Mutating an antibody Fv against a DUF952 domain-containing protein

The target is a DUF952 domain-containing protein from the Terrabacteria group: MAFDRSATGLMHSTFHLVPRDTWLAREAGVLPAEPYVAASLVTEGFVHCTDGLDELGPTFDRHYSSDPAAFFALTIDLDALDVPWRFDAPGSPYPHIYGPIIRSAILYCSRVDRTPDGRFAGLEPVSEHS

The starting design is an antibody Fv: VH: EVQLLESGPELVRLGASVKVSCKASGYTFTGYYMYWVKQSHGKSLEWIGYIYPNDDFTSYNQKFKGKATLTVDKSSSTAFMHLNSLTSEDSAVYYCARSGTTNSTRYPMAYWGQGTSVTVSS VL: DIVMTQAAPSVPVTPGESVSISCRSSKSLYHPLFGNMLYWFLQRPGQSPQLLIYRASNRVSGVPDRFSGSGSGTAFTLRISKVEAEDVGVYYCMQQDGDLYTFGGGTKLDVK

Predicted starting complex, target first:
Amino acid sequence: MAFDRSATGLMHSTFHLVPRDTWLAREAGVLPAEPYVAASLVTEGFVHCTDGLDELGPTFDRHYSSDPAAFFALTIDLDALDVPWRFDAPGSPYPHIYGPIIRSAILYCSRVDRTPDGRFAGLEPVSEHS
Amino acid sequence: EVQLLESGPELVRLGASVKVSCKASGYTFTGYYMYWVKQSHGKSLEWIGYIYPNDDFTSYNQKFKGKATLTVDKSSSTAFMHLNSLTSEDSAVYYCARSGTTNSTRYPMAYWGQGTSVTVSS
Amino acid sequence: DIVMTQAAPSVPVTPGESVSISCRSSKSLYHPLFGNMLYWFLQRPGQSPQLLIYRASNRVSGVPDRFSGSGSGTAFTLRISKVEAEDVGVYYCMQQDGDLYTFGGGTKLDVK
């Protein structure tokens, strides 16, 4: 079994970074009811996640600082998932979710704010359909 | 010194449109959220929406979607609110307001313009 | 839709006394990352609104320390100790839910 972080006494939540336009159904203004299917689930077999705000910034910078798209961070309740998830290495802050994410497991949606050079500058609260 | 100077009073006809401006000075315009707020005579405040000039990201109160459109002109450090299809319910004072710190909506509406009176006449 | 209720439309007060203004929301305003997303404004007669308190209890720089905010979840209070004549006006609470905002109906402070 992959490393489980539930023993810390904290809520079992994690972050998933997604391009804003991929996440929103802008023309309709209404998010789909179907479970969320991240691109990596199709291409790699799992959804990438990051535990902790202090790990999220470096993760964003490594992968997306040069990407001009606007990004959201989804806060996901790992205990609410109907698909398996695990840490694939001891001490890793990166849980992997092996399936689509039901909408009820997505607790919050936050906008990634950026410095002028594209680096992570923090999270701002947004609604999931804005 | 942070200043938000709104355009002057507007007297407009039913069914027409109006564009209210908010000229910002004393800070880096693109780094702060700009909010718009309506206050009808004798009534509470209503949030209309905001715009982040850095990337034109907007959020609207559902009540004002289709009624109000928020834009910015970065070169003149000016925010705009366009109201269409005016009715008597649109008669109000309209305020612009800036966030209190950079890159944050969690410190909203810390600096306010003087307000623009819009009167819709038949 | 979140409803913000300020049950008292007016509160009388004598200068030098303390007063509390209440605000309730129909839904918890607590965000585990950002705290309680509740704000207090004062609008003095003939003036633009002024932000006093952000995120329930944080006083804006330059606001006198006689103003304090408290509460959590669905119930919030603005306390004004040793009320002064300049404190006259209408006090509004406002909630933030994600990137959306809703004001309460306002409470007029009626200074005798």

All structures and binding effects described here are computed, not measured. Binder residues carry H: for the heavy chain or L: for the light chain, target residues have no prefix, and numbering is sequential along each chain.

The Fv starts out lying across the target strands that carry Arg111 and Glu124. H:Tyr33 hydrogen-bonds to Arg111 and H:Asp55 forms a salt bridge with it, while CDR-H3 makes polar contacts with Glu124. CDR-L1 rests against Phe15, Tyr108 and Leu123 through Pro125, and CDR-L3 meets the loop at Val126 and Ser127.

1. The first round puts isoleucine in place of H:Thr101, a CDR-H3 residue with no lasting target contact. Predicted affinity rises, and this becomes the working design. The isoleucine makes no consistent contact either. Elsewhere, H:Arg106 gains a salt bridge to Asp113, while H:Thr105 loses its hydrogen bonds to Glu124. The more hydrophobic side chain may act by changing how the loop sits.

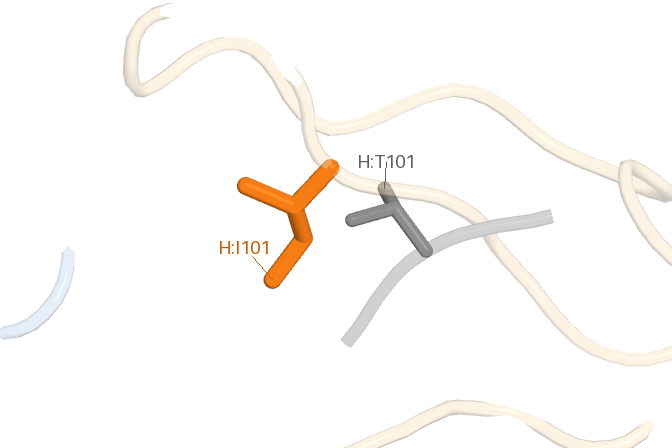
Isoleucine (orange) in place of H:Thr101 (gray), with no target residue, otherwise drawn in blue, near enough to appear. Dashes in these pictures mark polar contacts in a single prediction; the text follows the consensus of the predictions, so the two can differ.

2. This round combines methionine in place of H:Tyr32 in CDR-H1 with serine in place of H:Arg106 in CDR-H3. The tyrosine has no stable contact, while the arginine forms salt bridges with Asp113 and Glu124. Predicted affinity rises, and both mutations are kept. In a shifted pose, H:Met32 and H:Thr28 lie against Pro116, and H:Ser106 hydrogen-bonds to Asp113. Arg111 trades its salt bridge with H:Asp55 for a hydrogen bond with H:Tyr35. The new fit seems to outweigh the lost charge pairs, but this round cannot credit either mutation alone.

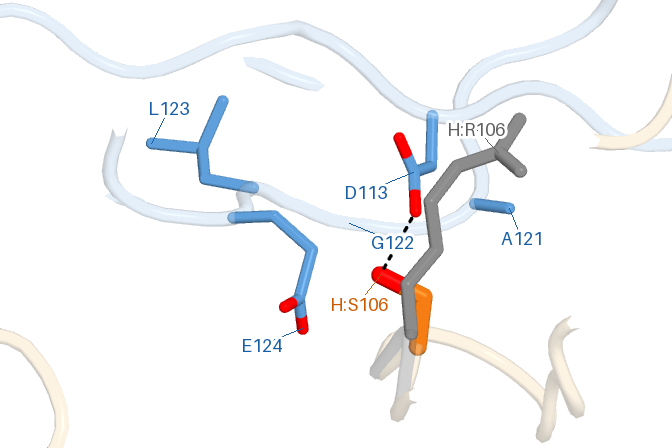
Serine in place of H:Arg106 beside Asp113 and Glu124, with the old binder superimposed on the new pose.

3. Next comes threonine in place of H:Ile101, restoring the starting residue where the isoleucine now nestles against Thr115 and Ala121. Predicted affinity falls sharply, so isoleucine stays. Threonine holds neither contact, and H:Met32 loses Pro116. The smaller, more polar side chain probably cannot fill the space between these strand residues.

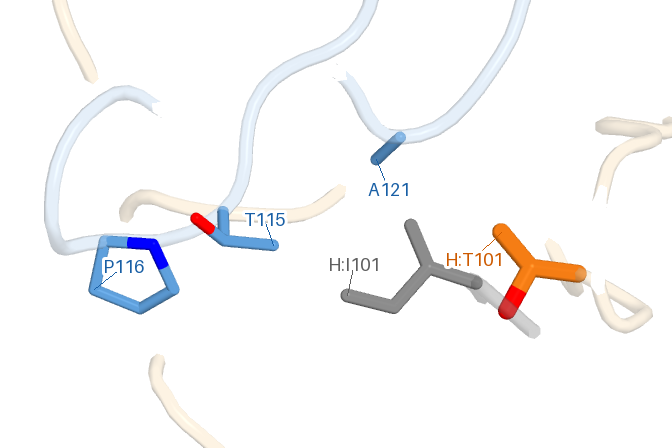
Threonine in place of H:Ile101, with Thr115, Pro116 and Ala121.

4. In CDR-L1, glutamate goes in place of L:Pro32, which leans on Tyr108. The result is a rise in predicted affinity, and the mutation joins the working design. Glutamate preserves the packing and adds a hydrogen bond to Tyr108. That likely explains the gain, since its methylene groups can lie along a tyrosine ring while its carboxylate accepts a bond from the hydroxyl.

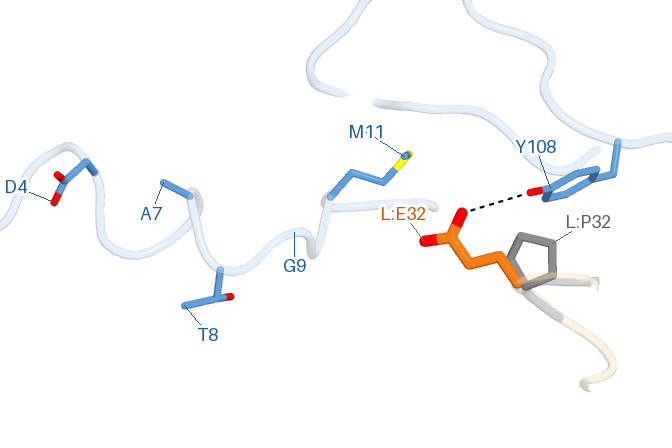
Glutamate in place of L:Pro32, with target residues including Met11 and Tyr108.

5. One position along, the mutation is isoleucine in place of L:Leu33, which contacts Phe15. Predicted affinity holds about level, and leucine is retained. Isoleucine touches both Phe15 and Tyr108. The two isomers presumably cover this aromatic patch about equally well, despite the added contact.

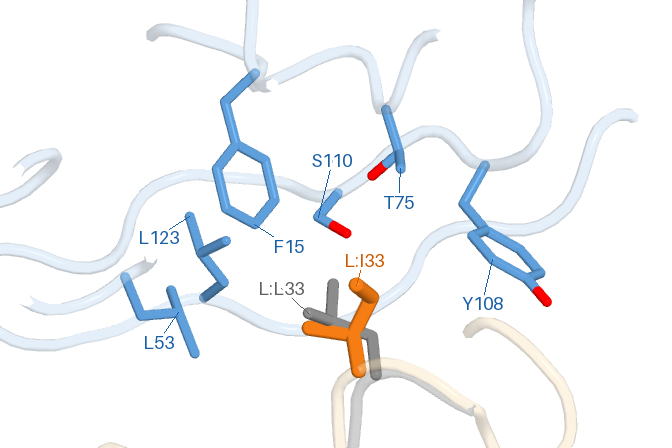
Isoleucine in place of L:Leu33, among target residues including Phe15, Tyr108 and Leu123.

6. This round puts tyrosine back in place of H:Met32, which at this stage only grazes Arg114 and Pro116. A large fall in predicted affinity follows, and methionine remains. Tyrosine just brushes Pro116, and packing is lost between H:Thr28 and Pro116, H:Tyr33 and Asp113, and H:Ile101 and Thr115. This isolates one mutation from round 2 and shows that methionine matters in this background. Its flexible chain may let neighbours settle where a rigid ring does not.

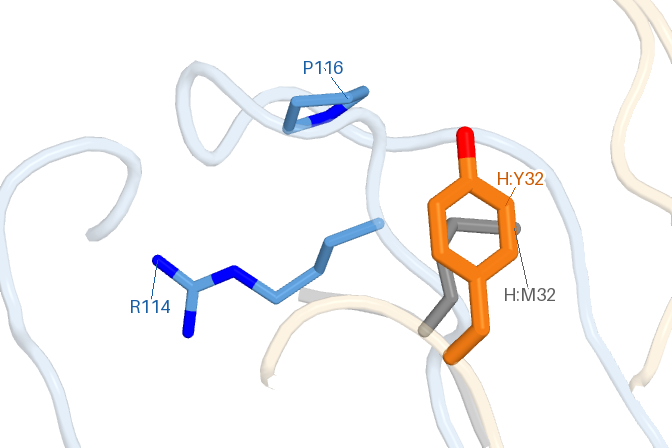
Tyrosine in place of H:Met32, with Arg114 and Pro116.

7. CDR-L1 receives tyrosine in place of L:Phe34, whose ring lies over Leu123, Glu124 and Pro125. Predicted affinity falls, so the working design keeps phenylalanine. Tyrosine retains those contacts and adds a hydrogen bond to Ser110. Stripping water from the hydroxyl may cost more than the new bond returns.

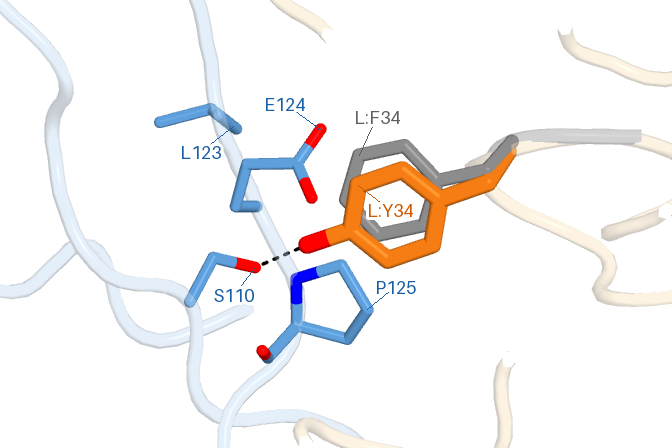
Tyrosine in place of L:Phe34, with Ser110 and Leu123 through Pro125.

8. In CDR-H2, glycine is tried in place of H:Asp56, which has no regular partner on the target. Predicted affinity rises, and glycine is carried forward. It has no partner either, so contacts do not explain the gain. Added backbone freedom or the removal of a negative charge could contribute.

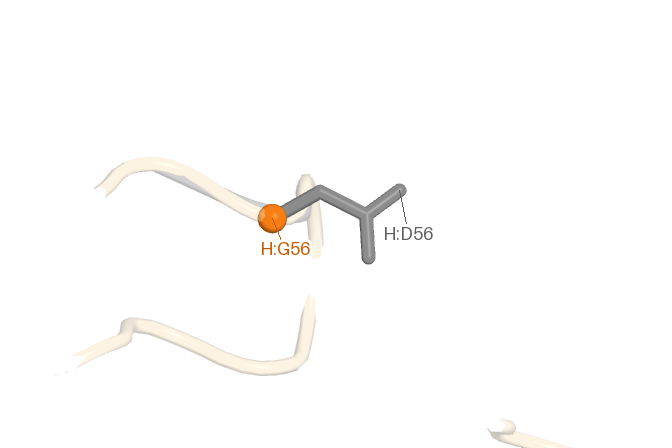
Glycine in place of H:Asp56, with no target residue close enough to draw.

9. The next mutation is glutamine in place of H:Tyr107, a CDR-H3 residue in marginal contact with Glu124. Predicted affinity falls steeply, and tyrosine stays. Glutamine finds no steady partner, and the Fv shifts: H:Thr28 leaves Pro116, and Arg111 loses its bond to H:Tyr35 while pairing again with H:Asp55. The aromatic ring may support the loop shape behind the working pose, even though it hardly meets the target.

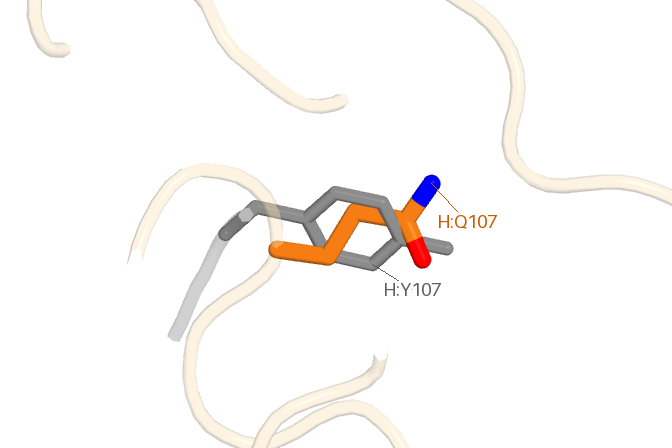
Glutamine in place of H:Tyr107, with the old binder overlaid on the new pose and no target residue within drawing range.

10. CDR-H1 takes leucine in place of H:Gly31, which only skims Arg114. This brings a rise in predicted affinity, and leucine is adopted. It sits against Pro68, while H:Tyr27 gains contact with Pro116 and H:Met32 with Thr115 and Pro116. Although H:Tyr33 loses its packing on Asp113, covering more nonpolar surface at the two loop prolines probably more than compensates.

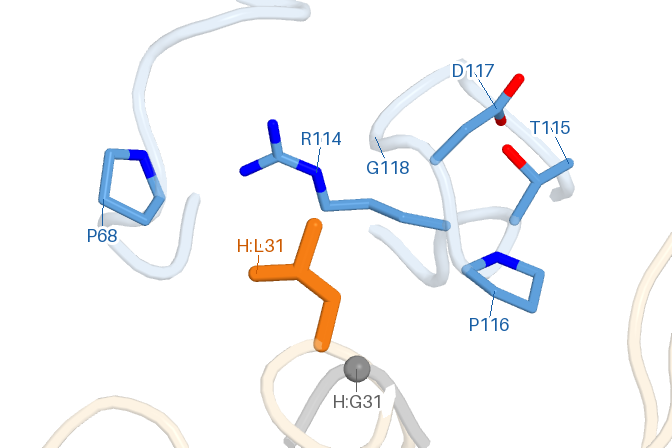
Leucine in place of H:Gly31, with Pro68 and Arg114 through Gly118.

11. Two mutations arrive together: phenylalanine in place of H:Tyr52 in CDR-H2, and aspartate in place of H:Ser106 in CDR-H3. The tyrosine hydrogen-bonds to the Pro68 backbone and touches Ala70, while the serine hydrogen-bonds to Asp113. Predicted affinity falls a long way, and neither is kept. No reliable pose emerges, so the new contacts are unknown. Phenylalanine lacks the bonding hydroxyl, and aspartate could repel Asp113; either or both might be responsible.

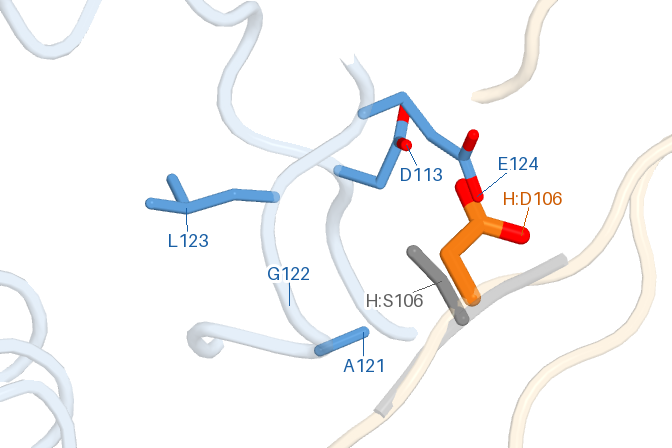
Aspartate in place of H:Ser106, with Asp113 and Ala121 through Glu124.

12. In CDR-L3, tyrosine goes in place of L:Gln96, which hydrogen-bonds to Glu124 and touches Pro125. Predicted affinity is essentially unchanged, and glutamine remains. The ring lies against both residues and bonds to the Pro125 backbone. Nearby, L:Gly98 gains a backbone bond with Ser127, but L:Asp99 loses its bond to that backbone and its contact with Val126. The gains and losses appear to cancel.

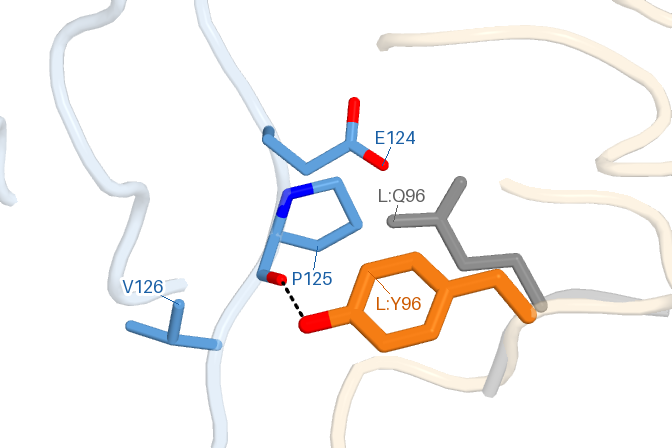
Tyrosine in place of L:Gln96, with Glu124, Pro125 and Val126.

13. The same loop receives leucine in place of L:Gly98, which lightly contacts Pro125, Val126 and Ser127. Predicted affinity scarcely moves, so glycine stays. Leucine rests on Val126 and Ser127, while L:Asp99 loses a hydrogen bond to Ser127. Extra packing on this loop may only offset the lost bond.

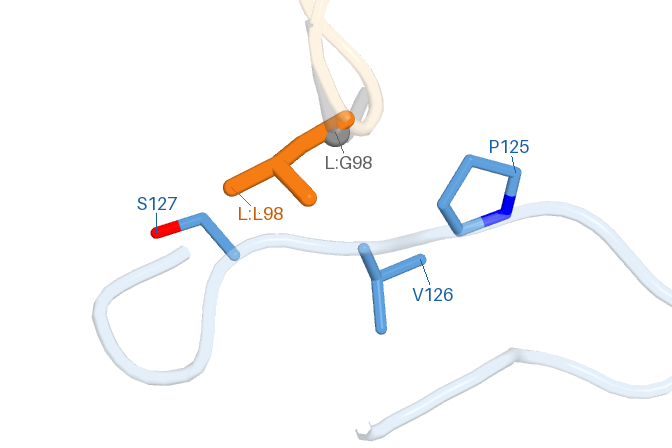
Leucine in place of L:Gly98, with Pro125, Val126 and Ser127.

14. In CDR-L2, histidine is tried in place of L:Arg55, which forms a salt bridge with Glu124 and a hydrogen bond to the Leu123 backbone. Predicted affinity stays about the same, and arginine is retained. Histidine makes no lasting contact, though L:Leu33 now reaches Tyr108. The arginine's bonds may contribute little net energy, as is common where water competes for charged groups.

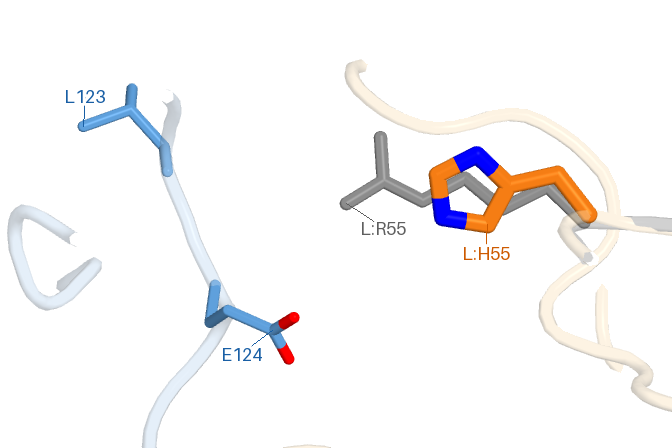
Histidine in place of L:Arg55, with Leu123 and Glu124.

The best design overall is the working design from round 10: VH: EVQLLESGPELVRLGASVKVSCKASGYTFTLMYMYWVKQSHGKSLEWIGYIYPNDGFTSYNQKFKGKATLTVDKSSSTAFMHLNSLTSEDSAVYYCARSGITNSTSYPMAYWGQGTSVTVSS VL: DIVMTQAAPSVPVTPGESVSISCRSSKSLYHELFGNMLYWFLQRPGQSPQLLIYRASNRVSGVPDRFSGSGSGTAFTLRISKVEAEDVGVYYCMQQDGDLYTFGGGTKLDVK

It carries H:Leu31, H:Met32, H:Gly56, H:Ile101, H:Ser106 and L:Glu32. Its predicted affinity is far above that of the start, and its interface is modelled with confidence.

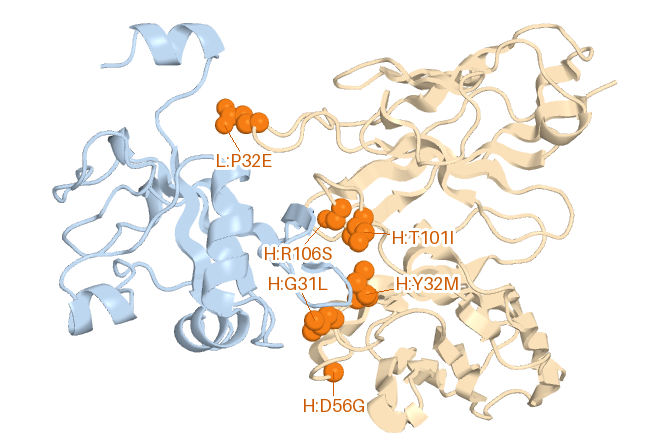
The final complex, with the target pale blue, the binder pale orange and side chains that differ from the start as orange spheres.

Against this target, the predictions favor aliphatic side chains around Pro68, Thr115, Pro116 and Ala121, supplied by H:Leu31, H:Met32 and H:Ile101. On the light chain, they favor L:Glu32, which both touches and hydrogen-bonds to Tyr108, leucine or isoleucine at L:33 against Phe15, and the plain ring of L:Phe34 over Leu123 through Pro125. H:Gly56 and H:Tyr107 are preferred despite little or no direct contact. H:Tyr52 and H:Ser106 offer neutral hydrogen-bonding groups to the Pro68 backbone and Asp113, though their separate contributions are untested.

The predictions disfavor threonine at H:101, tyrosine at H:32 or L:34, glutamine at H:107, and H:Phe52 combined with H:Asp106. Larger side chains at L:96 and L:98 bring no clear benefit, and an added hydrogen bond or salt bridge does not by itself guarantee higher predicted affinity.